Side-chain changes in a minibinder against dihydrodipicolinate reductase

The target was dihydrodipicolinate reductase.

Target sequence: MKNAFVGGLLAIMSAAPAAAQDYRPVTDKAEFLSLLAGKNLSNRLYAVNLAVSPDGTIAGTGAGWDITGTWSWQDGFFCREMSWGGDPIPYNCQLVEVAGNDMRFTIDQGAGDSASFRLR

Starting minibinder sequence: ESPIVREMRSLFIAMLRFFKSQGIKDLDYQKHATRKFIKKAKERIENREEFEDLKEEILELFEKYLKENQ

A model of the two together, with the target as the first chain:
């Protein structure tokens, strides 16, 4: 009697998108690099696409201008200093969180504003 | 409106959101960035009337942003 429902439920479960809104902190540098896996941080709402390289460099674009910079991992935080179109974006240490294929960076060690990016 | 005007408007809004997300609050910095953006829009939008309309809109968006984020 219920065999069609079981088949339908399995198909629904296999097609269901991940509920990627459960962010968890990433405080280990090796885990951060593993999650990046050579992908770029992308956010089309900010018009941002960034390569965060294991060698400590940042390169990409934001809102139509070039971004360059450096980063390091300090006490469980992603700490970066960047140039945006020749204008400085000052040093800040950010809390990193992950949910599925999305990363969220929160300035001032998690106390400030956040930006989320798709790993592409 | 033309596709280039729509693109430039979207880029300006994105610039303001990006600066907020990065903790950029200095007014002179934001004014400087806005002037640079308007200069870039002037270079990319050949139609003078479309550029002047967008410039006016950018300044209104910037003023609104400052009121909401100050």
């Amino acid at each position: 009697m219920k065999n069609a429902f079981v088949g339908g439920l399995l198909a629904i479960m296999s097609a269901a998108p991940a509920a990627a809104q459960d962010y968890r902190p990433v405080t280990d540098k090796a885990e951060f690099l593993s999650l990046l896996a050579g992908k770029n941080l992308s956010n089309r709402l900010y018009a941002v696409n960034l390569a965060v390289s294991p060698d400590g460099t940042i390169a990409g674009t934001g809102a139509g201008w070039d971004i360059t910079g450096t980063w390091s991992w300090q006490d469980g935080f992603f700490c970066r200093e960047m140039s945006w179109g020749g204008d400085p974006i000052p040093y800040n240490c950010q809390l990193v969180e992950v949910a599925g294929n999305d990363m969220r960076f929160t300035i001032d060690q998690g106390a400030g504003d956040s930006a989320s990016f798709r790993l592409r | 409106e033309s596709p280039i005007v729509r693109e430039m408007r979207s880029l300006f809004i994105a610039m303001l959101r990006f600066f907020k997300s990065q903790g950029i609050k200095d007014l002179d910095y934001q004014k400087h960035a806005t002037r640079k953006f308007i200069k870039k829009a002037k270079e990319r939008i050949e139609n003078r009337e479309e550029f002047e309309d967008l410039k006016e809109e950018i300044l209104e968006l910037f003023e609104k942003y400052l009121k909401e984020n100050q």

Every structure and binding outcome described here was predicted by computation rather than measured.

The first mutant carried A14F, in helix 1 of the binder, and its predicted affinity was lower than that of the starting design. Alanine had rested against target Y46, while phenylalanine spread across target L45, Y46 and A47. Touching more of the target did not help, perhaps because the ring was too bulky for a place where the helix lay close to the surface. The starting design remained the running best.

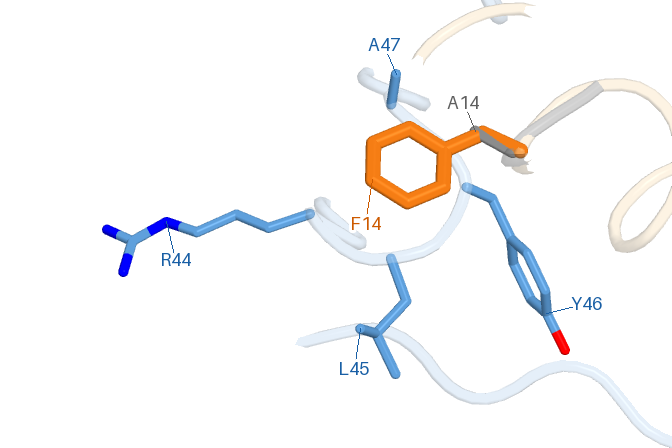
A14F beside target R44, L45, Y46 and A47, with the old side chain in gray, the new one in orange and target residues in blue. Here and below, any dashes link polar atoms that lie close in one sampled model; only those that persist from model to model count as bonds in the text.

S21K, further along helix 1, left predicted affinity about the same. Serine lay against target Y46 and A115, and lysine kept those contacts while adding a hydrogen bond to the backbone of target S114. The cost of holding a long, flexible side chain still may have cancelled the value of that bond. Serine was retained.

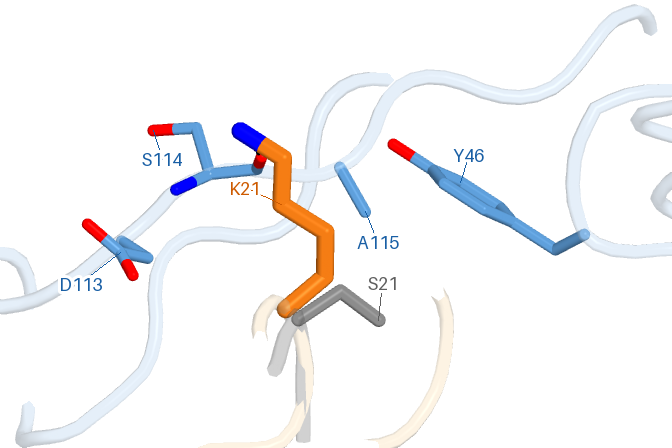
S21K with target Y46, D113, S114 and A115.

With K36F, in helix 2, the modelled interaction got weaker. Lysine had lain against target W65, donated a hydrogen bond to the backbone of target G85 and formed a salt bridge with target D87. Phenylalanine touched target W84, G85 and D87 but could supply neither charge nor a hydrogen bond, and binder Y29 also lost its bond to the backbone of target P88. New contacts elsewhere apparently did not compensate, and the change was dropped.

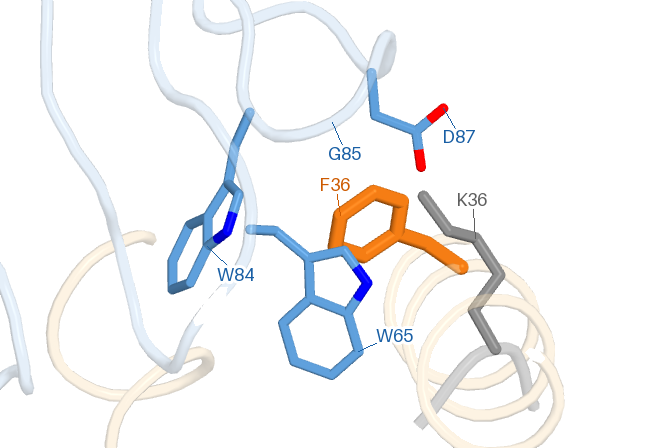
K36F with target W65, W84, G85 and D87.

G23K, in the binder loop after helix 1, was predicted to be very harmful and was discarded. Glycine had only grazed target I107, and the mutant could not be placed reliably on the target, so there were no new contacts to interpret. Glycine can adopt backbone angles that other residues find costly, and the turn may have needed that freedom, or simply lacked room for lysine.

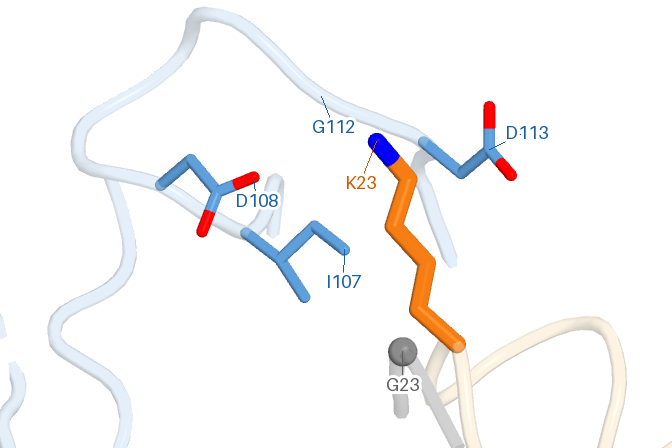
G23K with target I107, D108, G112 and D113.

M15Q, in helix 1, gave a much higher predicted affinity. Methionine had contacted target A63 and W84. Glutamine stayed against W84 and added a hydrogen bond to target W65, while binder A14 gained contact with target A63 and binder Y29 with target W84. Glutamine has a reach similar to that of methionine but ends in an amide, which probably let it fill the same space while satisfying a polar partner. This mutant became the running best.

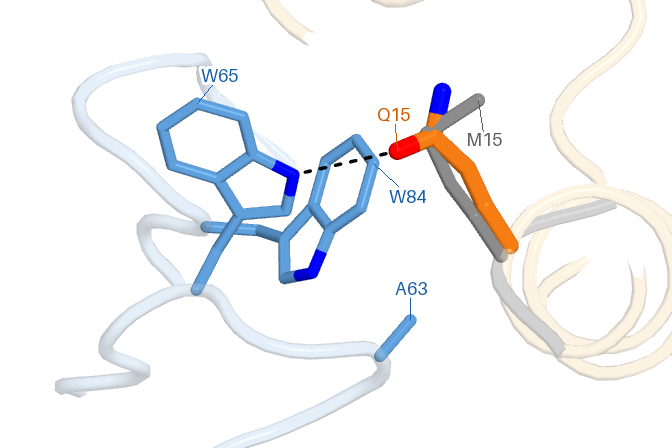
M15Q with target A63, W65 and W84.

The predicted effect of F18I, made in helix 1 of the new running best, was strongly negative. Phenylalanine had nestled among target V48, I67, W84 and I89, a hydrophobic patch on the strands, whereas isoleucine reached only target Y46. The hydrogen bond from binder Q15 to target W65 also disappeared. The shorter, branched side chain seemed unable to fill the patch, so phenylalanine stayed.

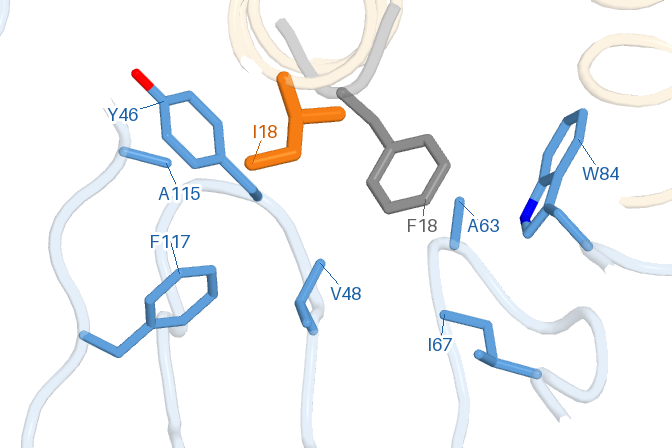
F18I with target Y46, V48, A63, I67, W84, A115 and F117.

K20I, also in helix 1, made the modelled interaction much weaker. Lysine had leaned on target D113 and formed a salt bridge with it, but isoleucine hardly reached that residue. Binder Q15 lost its bond to target W65, and binder F18 lost contact with target W84. The charge pair may therefore have helped to position the whole helix. Lysine was kept.

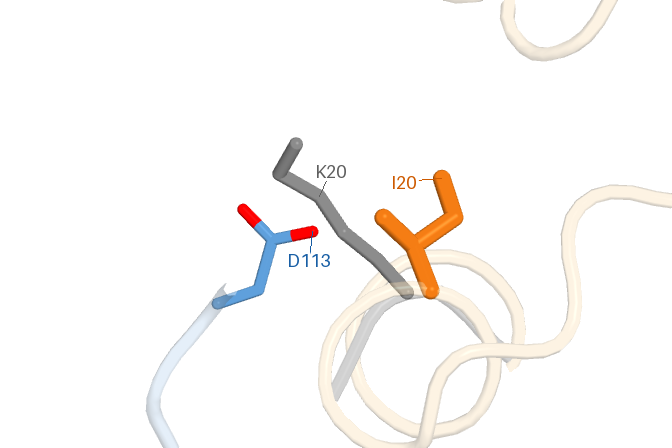
K20I with target D113.

Predicted affinity was much lower with L11F, nearer the start of helix 1. In the running best, leucine only brushed target A47, A63 and G64. Phenylalanine settled against A47, but binder A14 parted from target A63, binder Q15 lost its bond to target W65, and binder F18 left target I67. A plausible reading was that the ring gained its own contact by nudging the helix away from more valuable ones. The change was not carried forward.

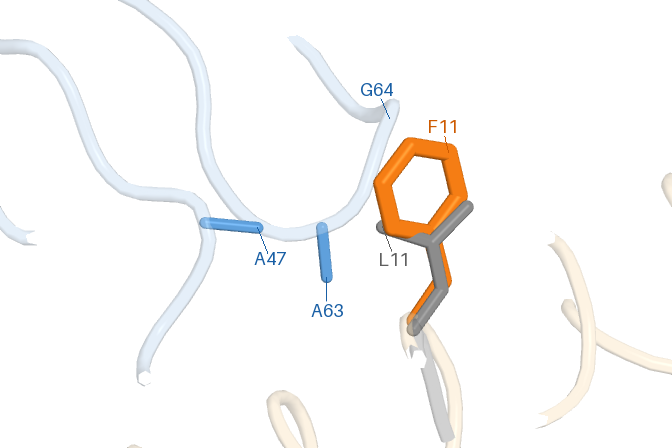
L11F with target A47, A63 and G64.

L66V, in helix 3, was predicted to be helpful. Neither leucine nor valine made lasting contact with the target, so the contacts did not explain the result, although an indirect effect on how the binder's helices fitted together was possible. The running best now carried M15Q and L66V.

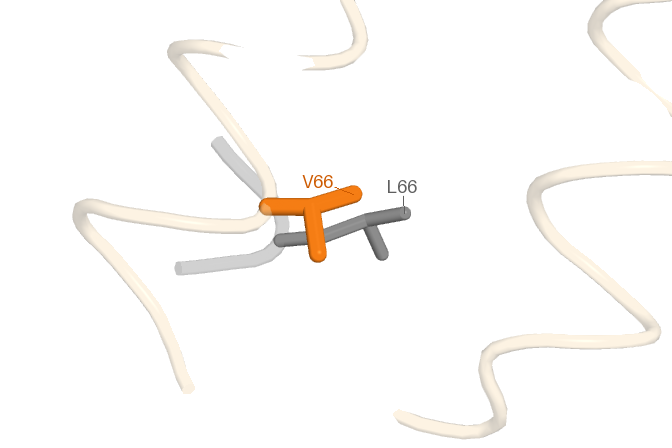
L66V in the binder, with no target residue close enough to be drawn.

The modelled interaction got stronger with A33K, in helix 2. Alanine had touched only target W84. Lysine extended along target W65, W84 and D87, with a hydrogen bond to the W84 backbone and a salt bridge to D87, and binder I24 also came against target W84. This surface of aromatic rings beside an acid appeared to suit a long aliphatic chain with a positive tip. A33K joined M15Q and L66V in the running best.

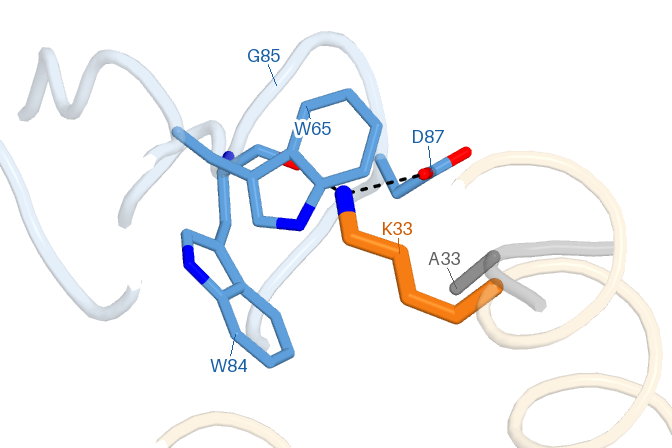
A33K with target W65, W84, G85 and D87.

A14L, back in helix 1, had a negative predicted effect and was set aside. Leucine touched target Y46 and A63 just as alanine had, gaining no new partner, while binder Y29 lost contact with target W84. Together with A14F, this suggested that position 14 had little room for a large side chain, whether aromatic or aliphatic.

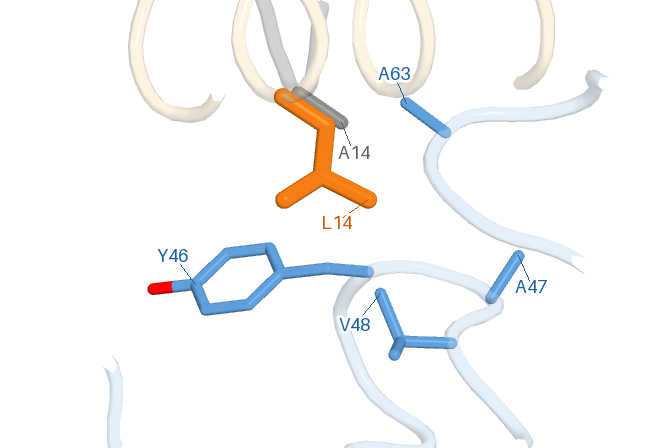
A14L with target Y46, A47, V48 and A63.

K33L lowered predicted affinity. Leucine at this helix 2 position kept contact with target D87 but gave up the salt bridge, the backbone hydrogen bond and the contacts with target W65 and W84. Helix 1 contacts shifted too, with binder A14 leaving target A63 and binder F18 leaving target I67. Either the lost charge or the shorter, branched shape could have been responsible, and this mutant alone could not separate them. Lysine remained.

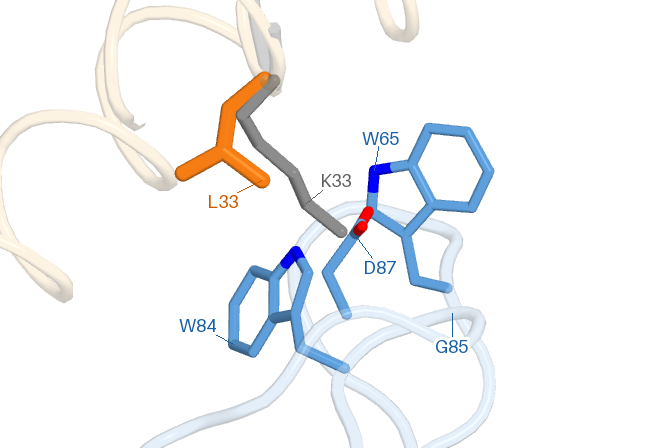
K33L with target W65, W84, G85 and D87.

S21G was predicted to be harmless, though it offered no gain and was not adopted. Serine had sat against target A115, while glycine only skimmed target Q94, I107, D113 and S114. Since both lengthening and removing the side chain made little difference, this helix 1 position seemed to contribute little to predicted binding.

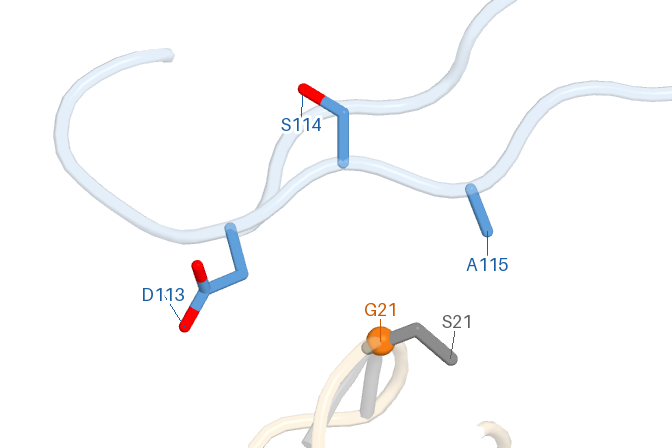
S21G with target D113, S114 and A115.

With A14G, the modelled interaction was essentially unchanged. Alanine's contacts with target Y46 and A63 faded to a light touch with glycine. Set beside the phenylalanine and leucine mutants, this implied that being small mattered more here than anything the methyl group touched. The running best kept alanine.

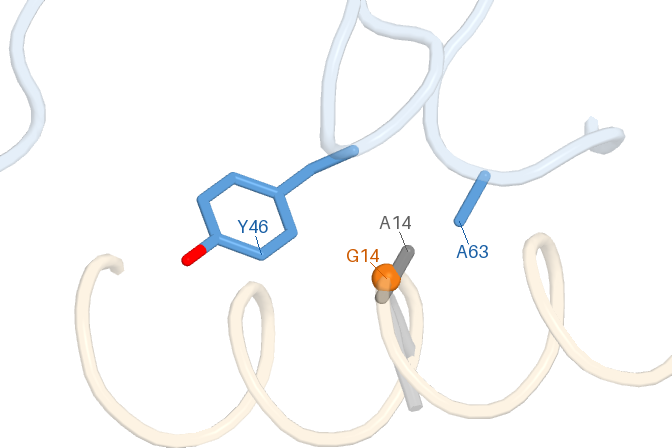
A14G with target Y46 and A63.

The predicted effect of K33M was neutral, and lysine stayed in place. Methionine lay along target W65, W84 and D87 as lysine had, but without the hydrogen bond or salt bridge. This helped to interpret K33L: methionine and leucine are both uncharged, yet only methionine reached the tryptophans. A long, unbranched side chain therefore seemed more important at binder position 33 than a positive charge.

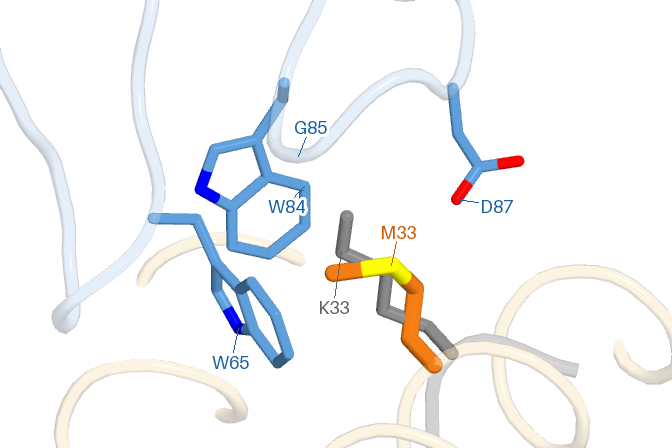
K33M with target W65, W84, G85 and D87.

F18K, in helix 1, was predicted to be very harmful. Phenylalanine had occupied the patch formed by target V48, I67, W84 and I89, and with lysine no dependable bound arrangement emerged. Burying a charge among nonpolar groups is costly, but the poor predicted result with isoleucine suggested that the size and shape of the ring mattered as well. Phenylalanine was retained.

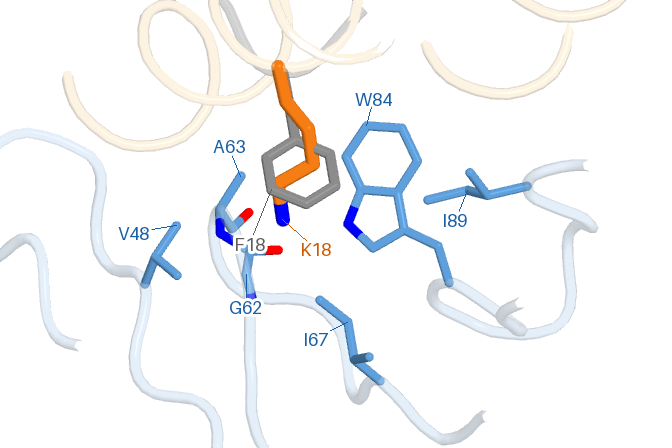
F18K laid onto the earlier design's pose, with target V48, G62, A63, I67, W84 and I89.

The best design overall combined M15Q, A33K and L66V. Its predicted affinity was much higher than that of the starting design, and its interface was modelled with confidence.

Final sequence: ESPIVREMRSLFIAQLRFFKSQGIKDLDYQKHKTRKFIKKAKERIENREEFEDLKEEILELFEKYVKENQ

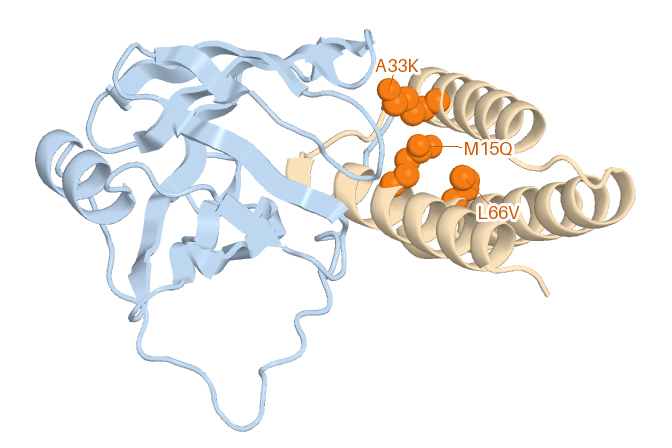
The whole final complex, with the target in pale blue, the binder in pale orange and the side chains that differ from the start as orange spheres.

Taken together, the predictions favored a binder that covered the target's aromatic and aliphatic surface with helices 1 and 2 while pairing with nearby polar groups. On helix 1, they favored phenylalanine at position 18 for the patch of target V48, I67, W84 and I89, glutamine at 15 for a hydrogen bond to target W65, and lysine at 20 opposite target D113. On helix 2, they favored a long, unbranched lysine or methionine at 33 across target W65 and W84, and lysine at 36 for target D87 and the G85 backbone. Binder R17, Q22, Y29, H32 and K40 added hydrogen bonds in the final model, but were never varied.

The predictions also favored a small residue at binder position 14, glycine in the loop at 23 and, for reasons the contacts did not reveal, valine over leucine at 66. Position 21 tolerated serine, lysine or glycine. The changes to avoid, by these predictions, were added bulk at 11 or 14, lysine at 23, leucine at 33, loss of the ring at 18, and hydrophobic replacements for the salt-bridging lysines at 20 and 36.